The target was a sugar/nucleoside kinase (ribokinase family) from Pseudomonadota.

Target sequence: MTNDKYDFDKEVNITLSQAKMAILMEICTKIARFGLAPEEEHVLREIESAAESEIDFIFDPDYKSMMESIRSKLRAELDL

Starting antibody Fv, with VH and VL each numbered sequentially: VH: EVQLVESGGGLVQPGGSLRLSCAASGFYLEVLRMHWVRQATGKGLEWVSGISFLGFIYYPDSVKGRFTISRENAKNSLYLQMNSLRAGDTAVYYCARLIHKSKRPSPVRHVWGQGTTVTVSS VL: DIQMTQSPSTLSASVGDRVTITCRASQSISDDLAWYQQKPGKAPKLLIYKASSLLSGVPSRFSGSGSGTEFTLTISSLQPDDFATYYCKQSRVLDTFGQGTKVEIK

Computed backbone of the complex, before any changes:
């Protein structure tokens, strides 16, 4: 989709570690509890599909303790 | 050890209801895409429902409006509420963890339960 | 819903034969296609994912090919353990299984 000023379909790339992607997915889960507009849901489904292919440790039986370690390390790096 | 164990199958009359349960162990069900798949005796596999990490719920037209998938994260369990049952719903129902778009699938990413039998008969 | 059509429905073969099973999608599914093996009384077992990637522990005589709407599972030299029913499954839009192909002894 474009107009005279912008190409809204221009792709943008960002890089997140697996750890940050997992935190992002947990953030999205909180938001989705309250319902989403159809276009918001569409975008989150695309993000979720990509995340499923890229987070290795999501299948691990220790996932929750790994997430606790990840969050604790990140808080320490942010001096929290 | 990674396992999925279905329960709750049985004999039910047409128009009746039944609730299937699936207990998962060895992984957190709440952060993965989970599915119900059924198979009638001597017939092929039919996908019946899915629920994603974010809680998006999916049904084929054949069960939409009659079946409800849900999960209970505290019990690491998946459910299928089946209402308005018909003879055509008679099948073995499998709980499954399937990864469709992964670049790195492994045996632990694709897990099936042993199934629970639902019979819809007068 | 995307329809998946397998052919043939039944295939008679002998040990050592090269076996080919095809699956067609009603619309493009890119390479979001998996192949499963199922033996009577057992849950299905994944063989191939992403159309052509062999799951670890699956014998190398199994191979998959295709993209878009047409896909093929090949068993290069059929073994006694390979007599089973095979299903394709798309995962591009929801999930849909083919109707199955039974490979039985000639």
């Amino acid at each position: 989709m474009t107009n005279d000023k912008y190409d809204f379909d221009k792709e943008v790339n960002i890089t997140l570690s697996q750890a940050k992607m997992a935190i992002l997915m947990e953030i999205c889960t909180k938001i989705a509890r309250f319902g989403l507009a159809p276009e918001e849901e569409h975008v989150l489904r695309e993000i979720e599909s990509a995340a499923e292919s890229e987070i290795d440790f999501i299948f691990d039986p220790d996932y929750k303790s790994m997430m606790e370690s990840i969050r604790s390390k990140l808080r320490a790096e942010l001096d929290l | 050890e990674v396992q999925l164990v279905e329960s709750g199958g049985g004999l039910v009359q047409p128009g009746g209801s039944l609730r299937l349960s699936c207990a998962a162990s060895g992984f957190y069900l709440e952060v993965l895409r989970m599915h119900w798949v059924r198979q009638a005796t001597g017939k092929g596999l039919e996908w019946v429902s899915g629920i994603s990490f974010l809680g998006f719920i999916y049904y084929p037209d054949s069960v939409k409006g009659r079946f409800t998938i849900s999960r209970e994260n505290a019990k690491n369990s998946l459910y299928l509420q089946m209402n308005s049952l018909r003879a055509g719903d008679t099948a073995v129902y499998y709980c499954a963890r399937l990864i469709h778009k992964s670049k790195r699938p492994s045996p632990v990413r694709h897990v099936w339960g042993q199934g629970t039998t639902v019979t819809v008969s007068s | 819903d995307i329809q998946m059509t397998q052919s043939p429905s039944t295939l008679s073969a002998s040990v050592g034969d090269r076996v080919t099973i095809t699956c067609r999608a009603s619309q493009s599914i890119s390479d979001d296609l998996a192949w499963y093996q199922q033996k009577p009384g057992k849950a299905p077992k994944l063989l191939i994912y992403k159309a052509s990637s062999l799951l670890s522990g699956v014998p190398s005589r199994f191979s998959g090919s295709g993209s878009g709407t047409e896909f093929t599972l090949t068993i290069s030299s059929l073994q006694p353990d390979d007599f089973a029913t095979y299903y394709c499954k798309q995962s591009r839009v929801l999930d849909t299984f083919g109707q199955g192909t039974k490979v039985e002894i000639k």

All structures and binding changes were computed predictions, not laboratory measurements.

With VH G26S, R33P and Y58N in the first mutant, its parent, the starting design, was predicted to remain by far the better binder. In the parent, VH Arg33 formed salt bridges with target Glu48 and Glu52, and VH Tyr58 hydrogen-bonded to target Arg45. The mutant could not be placed reliably, so losing these bonds was only a plausible cause.

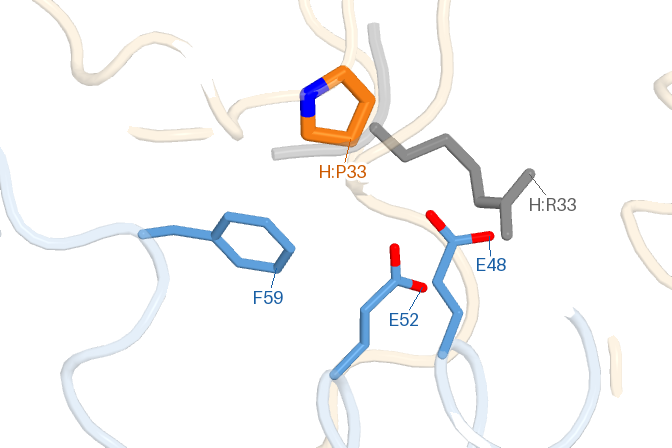
VH R33P near target Glu48, Glu52 and Phe59, with the old side chain gray, the new orange and the target blue. In every panel, a dashed line is a polar contact in that particular model; only those that persist from model to model count as bonds in the text.

VH Y28S, F56L and S102H were predicted to strongly disfavor complex formation. No dependable pose emerged, but two aromatic rings were gone: VH Tyr28 had rested on target Tyr63 and Lys64, and VH Phe56 on target Leu36, Glu41, Leu44 and Arg45.

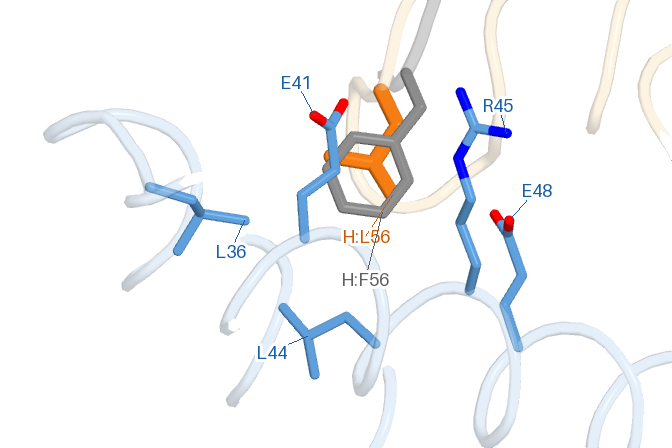
VH F56L with target Leu36, Glu41, Leu44 and Arg45.

Predicted affinity after VH L32I, F53R and I99T stood above the parent's, and all three were carried forward. VH Arg53 kept the packing against target Met25 and the backbone hydrogen bond to Glu48, and added a bond to target Tyr63. Its aliphatic stem and polar tip may have suited this mixed surface. VH Ile32 held target Phe59 but lost Ile58, while VH Thr99 made no lasting contact.

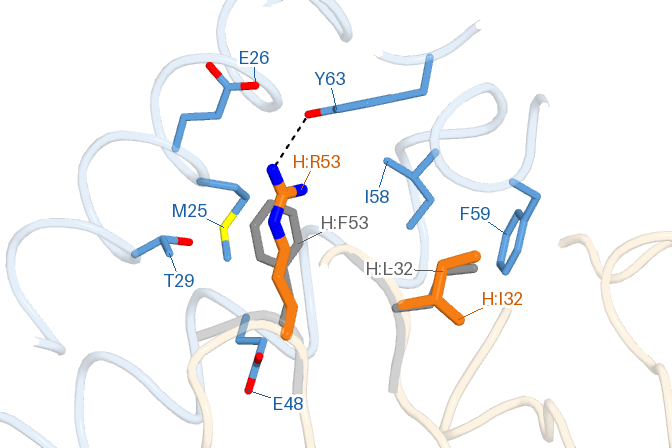
VH F53R and L32I with target Met25, Glu48, Phe59 and Tyr63.

The VH R33I and F56Y mutant seemed to have lower computed affinity than its parent. VH Ile33 gave up both salt bridges, and VH Tyr56 lost target Leu36 and Leu44, perhaps because a hydroxyl sat poorly beside those leucines.

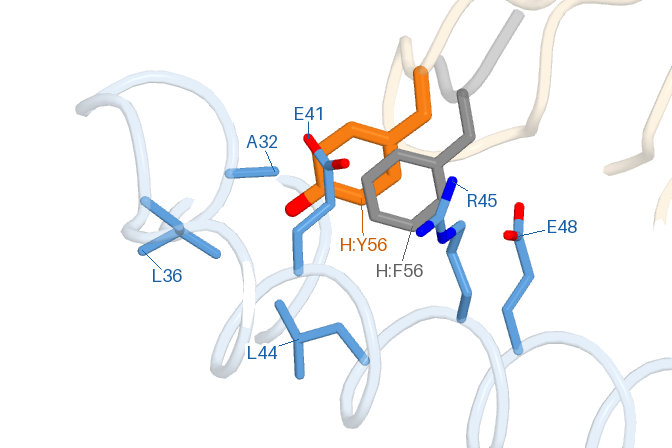
VH F56Y with target Leu36, Glu41, Leu44 and Arg45.

The VH G26S and L54F replacements helped predicted binding, giving a new parent. VH Phe54 retained leucine's packing against target Met25, Cys28, Thr29 and Glu48 and also reached Ala32 and Leu44, apparently filling this largely hydrophobic helical patch better. VH Ser26 stayed peripheral. Elsewhere, VH Phe27 and Ile32 gained packing, although VH Arg53 lost its bond to target Tyr63.

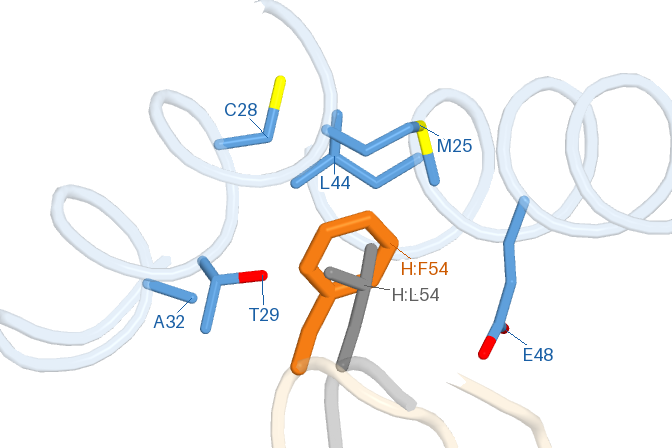
VH L54F with target Met25, Cys28, Ala32 and Leu44.

Against VH F27W, F54W and K101L, the parent was expected to be much the better binder. Both tryptophans preserved their predecessors' packing, but VH Leu101 lost a backbone bond to target Ser53, VH Ile32 left target Glu52 and Ile58, and target Thr29 bonded to VH Trp54 instead of VH Arg53. The larger rings may have displaced their neighbors.

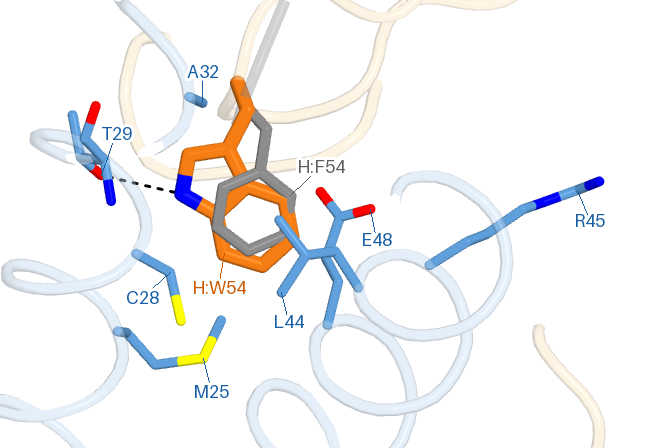
VH F54W with target Met25, Thr29, Ala32 and Leu44.

VH R53K and Y58V likely disfavored complex formation, as modelled. VH Lys53, shorter than arginine, lost the hydrogen bond to target Thr29 and the packing against Glu48, while VH Val58 only grazed target Arg45.

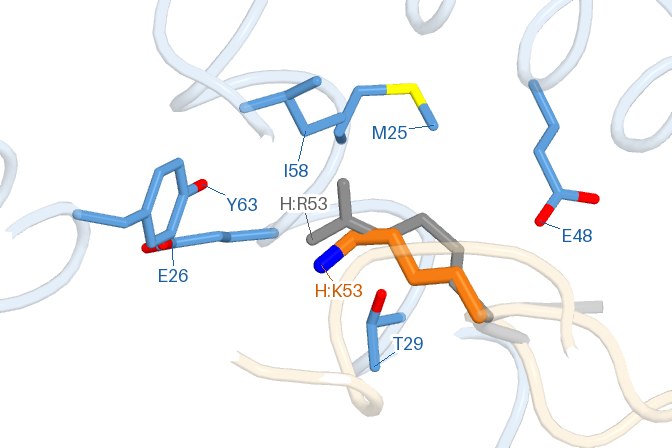
VH R53K with target Met25, Thr29 and Glu48.

Computed affinity after VH S26M and R109K stood about level with that of the parent, which was retained. VH Met26 settled against target Pro61, while VH Lys109 lost arginine's contacts with target Glu52, Asp56 and Phe59. Either these effects cancelled or neither mattered much.

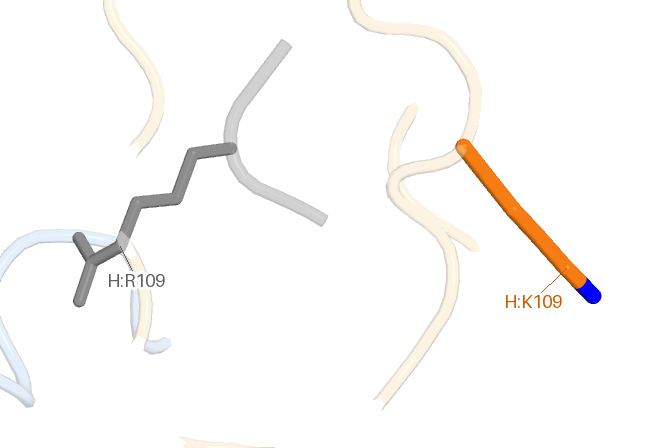
VH R109K, with the old binder laid onto the new pose and no target residue near enough to draw.

With VH R53F and VL D95N, predicted affinity appeared far lower than the parent's. VH Phe53 gained target Ile58 but could not hydrogen-bond to Thr29, and VH Phe27, Tyr28 and Ile32 each lost a packing contact. Since VL position 95 had no stable contact either way, the missing arginine seemed the likelier cause.

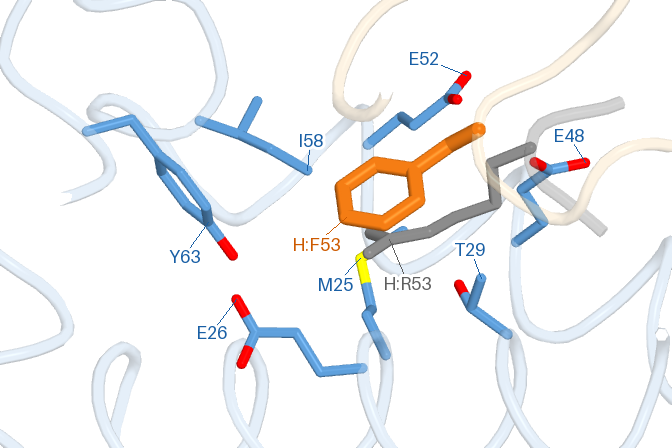
VH R53F with target Met25, Thr29, Glu48 and Ile58.

The combination of VH T99I, VH S102Q and VL R92K was roughly neutral for modelled binding and was not kept. VH Ile99 pressed more closely on target Glu52 and Phe59, possibly offsetting the backbone bond that VL Arg92 had made to target Arg45. VH Gln102, like serine, only brushed target Ser53.

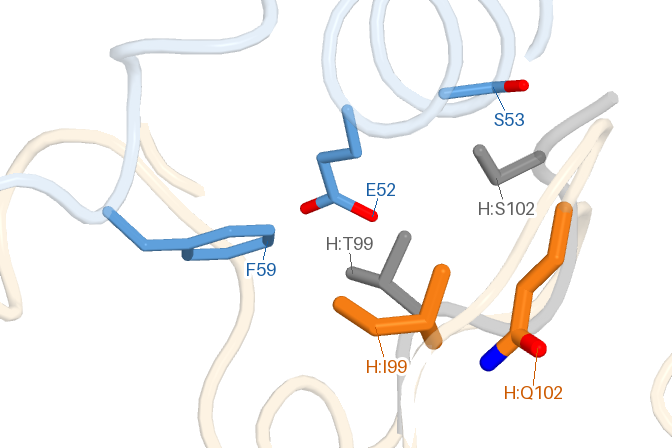
VH T99I and S102Q with target Glu52, Ser53 and Phe59.

Once VH S52K, Y58N and R97Q were introduced, the parent was predicted to be the far better binder. The mutant had no trustworthy pose. Lysine may have crowded the space occupied by little VH Ser52, but the packing of VH Tyr58 against target Arg45 and of VH Arg97 against target Phe59 was also at stake.

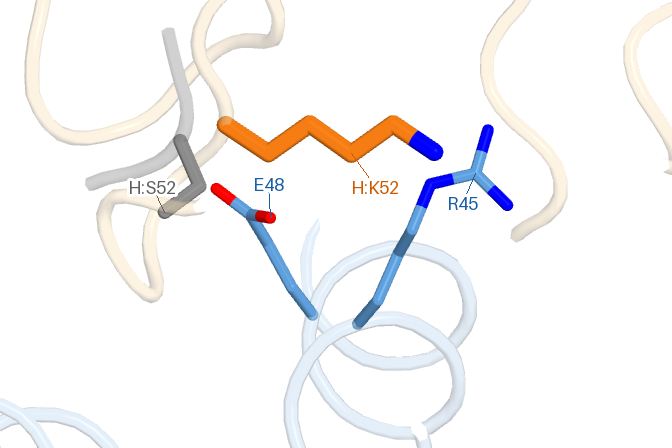
VH S52K laid onto the parent's pose, with target Arg45 and Glu48.

VH Y28R and K101S, with VL L94F, were computed to disfavor complex formation. VH Arg28 abandoned tyrosine's seat on target Tyr63 and Lys64, where its charge may have been unwelcome. That looked like the main cost, as VH Ser101 still bonded to target Ser53 and VL Phe94 scarcely reached the target.

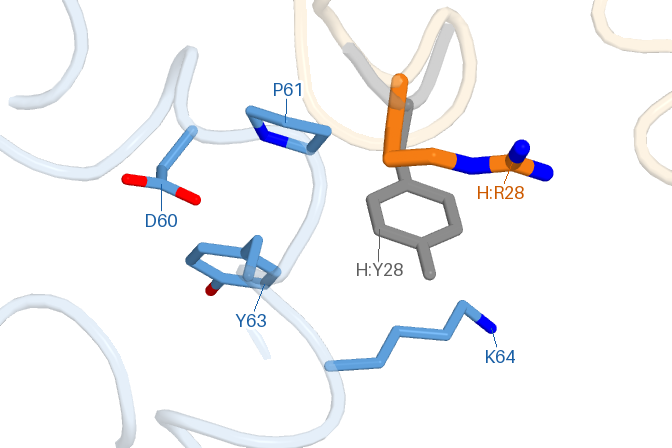
VH Y28R with target Pro61, Tyr63 and Lys64.

Expected affinity after VH K101R and VL R92Y stood roughly level with the parent's, so the parent stayed. VH Arg101 found a salt bridge with target Glu46, perhaps balancing the one lost between VH Arg109 and target Asp56. VL Tyr92 made no persistent contact.

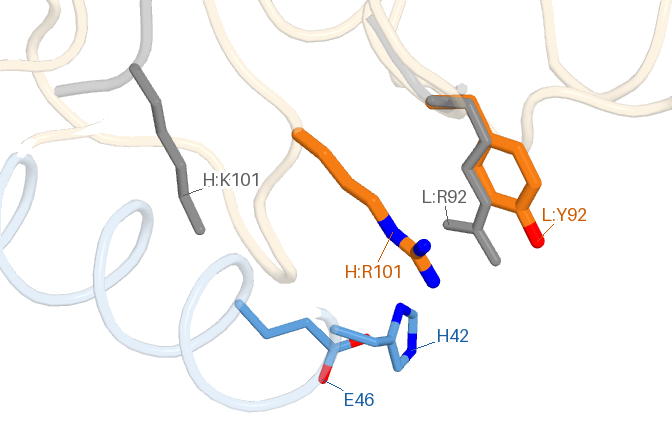
VH K101R and VL R92Y with target His42 and Glu46, the old binder laid onto the new pose.

The VH S26G, R53A and T99P mutant appeared lower in predicted affinity. VH Ala53 kept only the backbone bond to target Glu48, having no reach to Met25 or Thr29. Closer packing of VH Pro99 against target Glu52 and Phe59 apparently did not compensate.

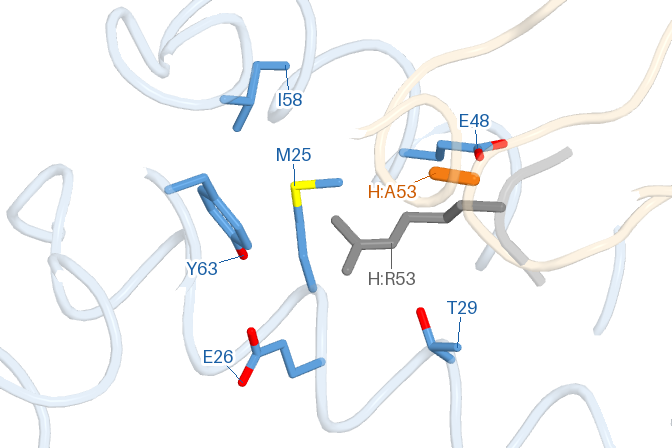
VH R53A with target Met25, Thr29 and Glu48.

The VH I32V, R33Y and Y58L replacements were about neutral for computed binding and were not adopted. VH Val32 kept only target Phe59, and VH Leu58 still lay against target Arg45. VH Tyr33 lost the salt bridge to target Glu48 but preserved the packing there and the backbone bond to Glu52, suggesting that the charge was dispensable.

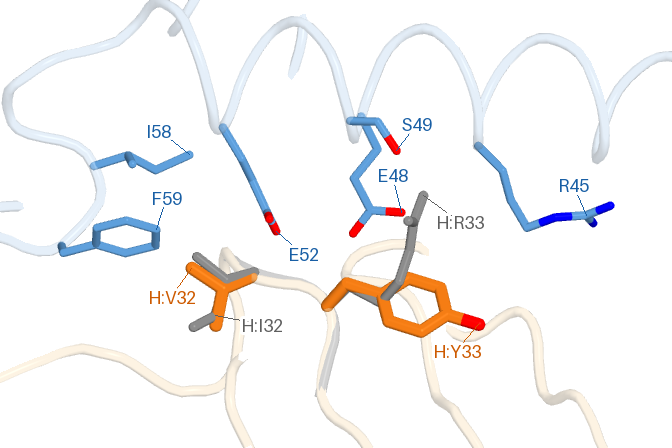
VH R33Y and I32V with target Glu48, Glu52, Ile58 and Phe59.

Set against VH I32P, S52R and R53K, the parent remained much the better predicted binder. No reliable pose was available to explain this. VH Pro32 might have distorted the loop facing target Ile58 and Phe59, and VH Arg52 again put bulk where serine had been.

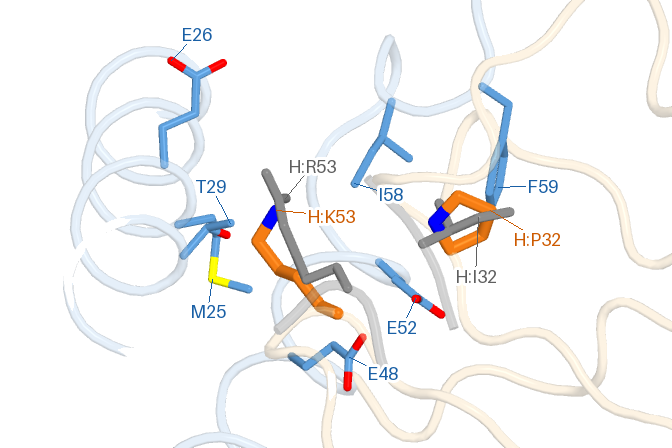
VH R53K and I32P laid onto the parent's pose, with target Met25, Thr29, Ile58 and Phe59.

VH Y58D and R104Y, with VL S53N, were predicted to favor complex formation and were carried forward. VH Asp58 turned packing against target Arg45 into a salt bridge, which asparagine, valine and leucine could not offer, and VH Phe56 regained its contact with that arginine. VH Tyr104 traded salt bridges with target Glu54 and Asp56 for packing against Asp56, while VL Asn53 stayed clear of the interface. The new charge pair was a plausible cause, though never isolated.

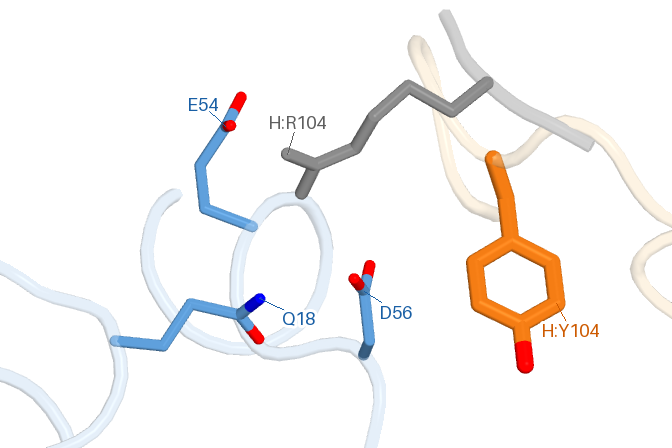
VH R104Y with target Gln18, Glu54 and Asp56.

Modelled affinity after VH R53S and F56W stood below the parent's. VH Trp56 added packing and a hydrogen bond at target Ala32, but VH Ser53, though bonded to target Glu48, lost Met25 and Thr29. That loss may have outweighed anything the larger ring gained.

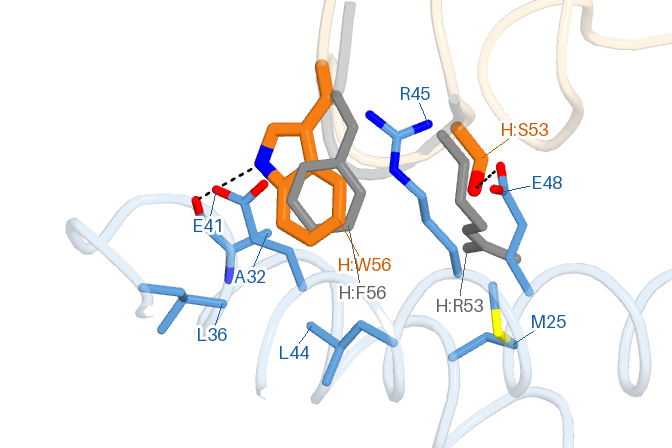
VH F56W and R53S with target Met25, Ala32, Leu36 and Glu48.

The best design therefore carried VH G26S, L32I, F53R, L54F, Y58D, I99T and R104Y, plus VL S53N. It was predicted to bind far better than the start, with moderate confidence in its interface.

Final sequence: VH: EVQLVESGGGLVQPGGSLRLSCAASSFYLEVIRMHWVRQATGKGLEWVSGISRFGFIDYPDSVKGRFTISRENAKNSLYLQMNSLRAGDTAVYYCARLTHKSKYPSPVRHVWGQGTTVTVSS VL: DIQMTQSPSTLSASVGDRVTITCRASQSISDDLAWYQQKPGKAPKLLIYKASNLLSGVPSRFSGSGSGTEFTLTISSLQPDDFATYYCKQSRVLDTFGQGTKVEIK

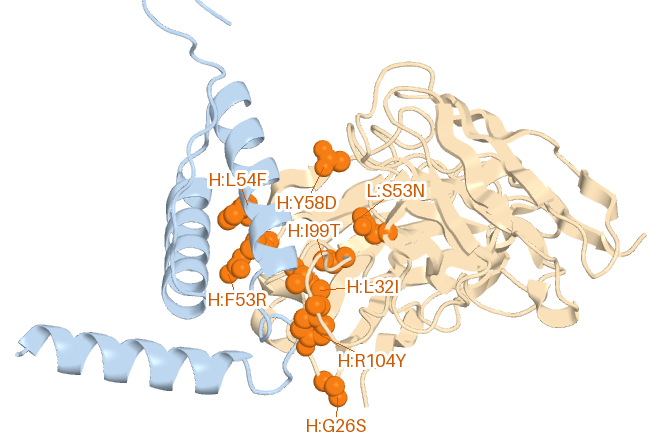
The final complex, with the target pale blue, the binder pale orange and side chains differing from the start as orange spheres.

The predictions favored an interface carried by VH, although replacements always came in groups and individual roles remained inferences. In CDR-H2, they preferred a long hydrogen-bond donor, VH Arg53, across target Met25, Thr29 and Glu48; plain aromatic rings, VH Phe54 and Phe56, on the hydrophobic surface around target Leu44; and an acid, VH Asp58, opposite target Arg45. In CDR-H1, they favored aromatic VH Tyr28 on target Tyr63 and Lys64, with hydrophobic VH Phe27, Val31 and Ile32 covering target Ile58 and Phe59. CDR-H3 tolerated more variation.

The choices to avoid, judging by the mutants predicted to bind worse, were all in VH: giving up Arg53, Tyr28 or Phe56, or placing a long basic residue at 52, tryptophan at 54, proline at 32 or 33, isoleucine at 33, or asparagine or valine at 58.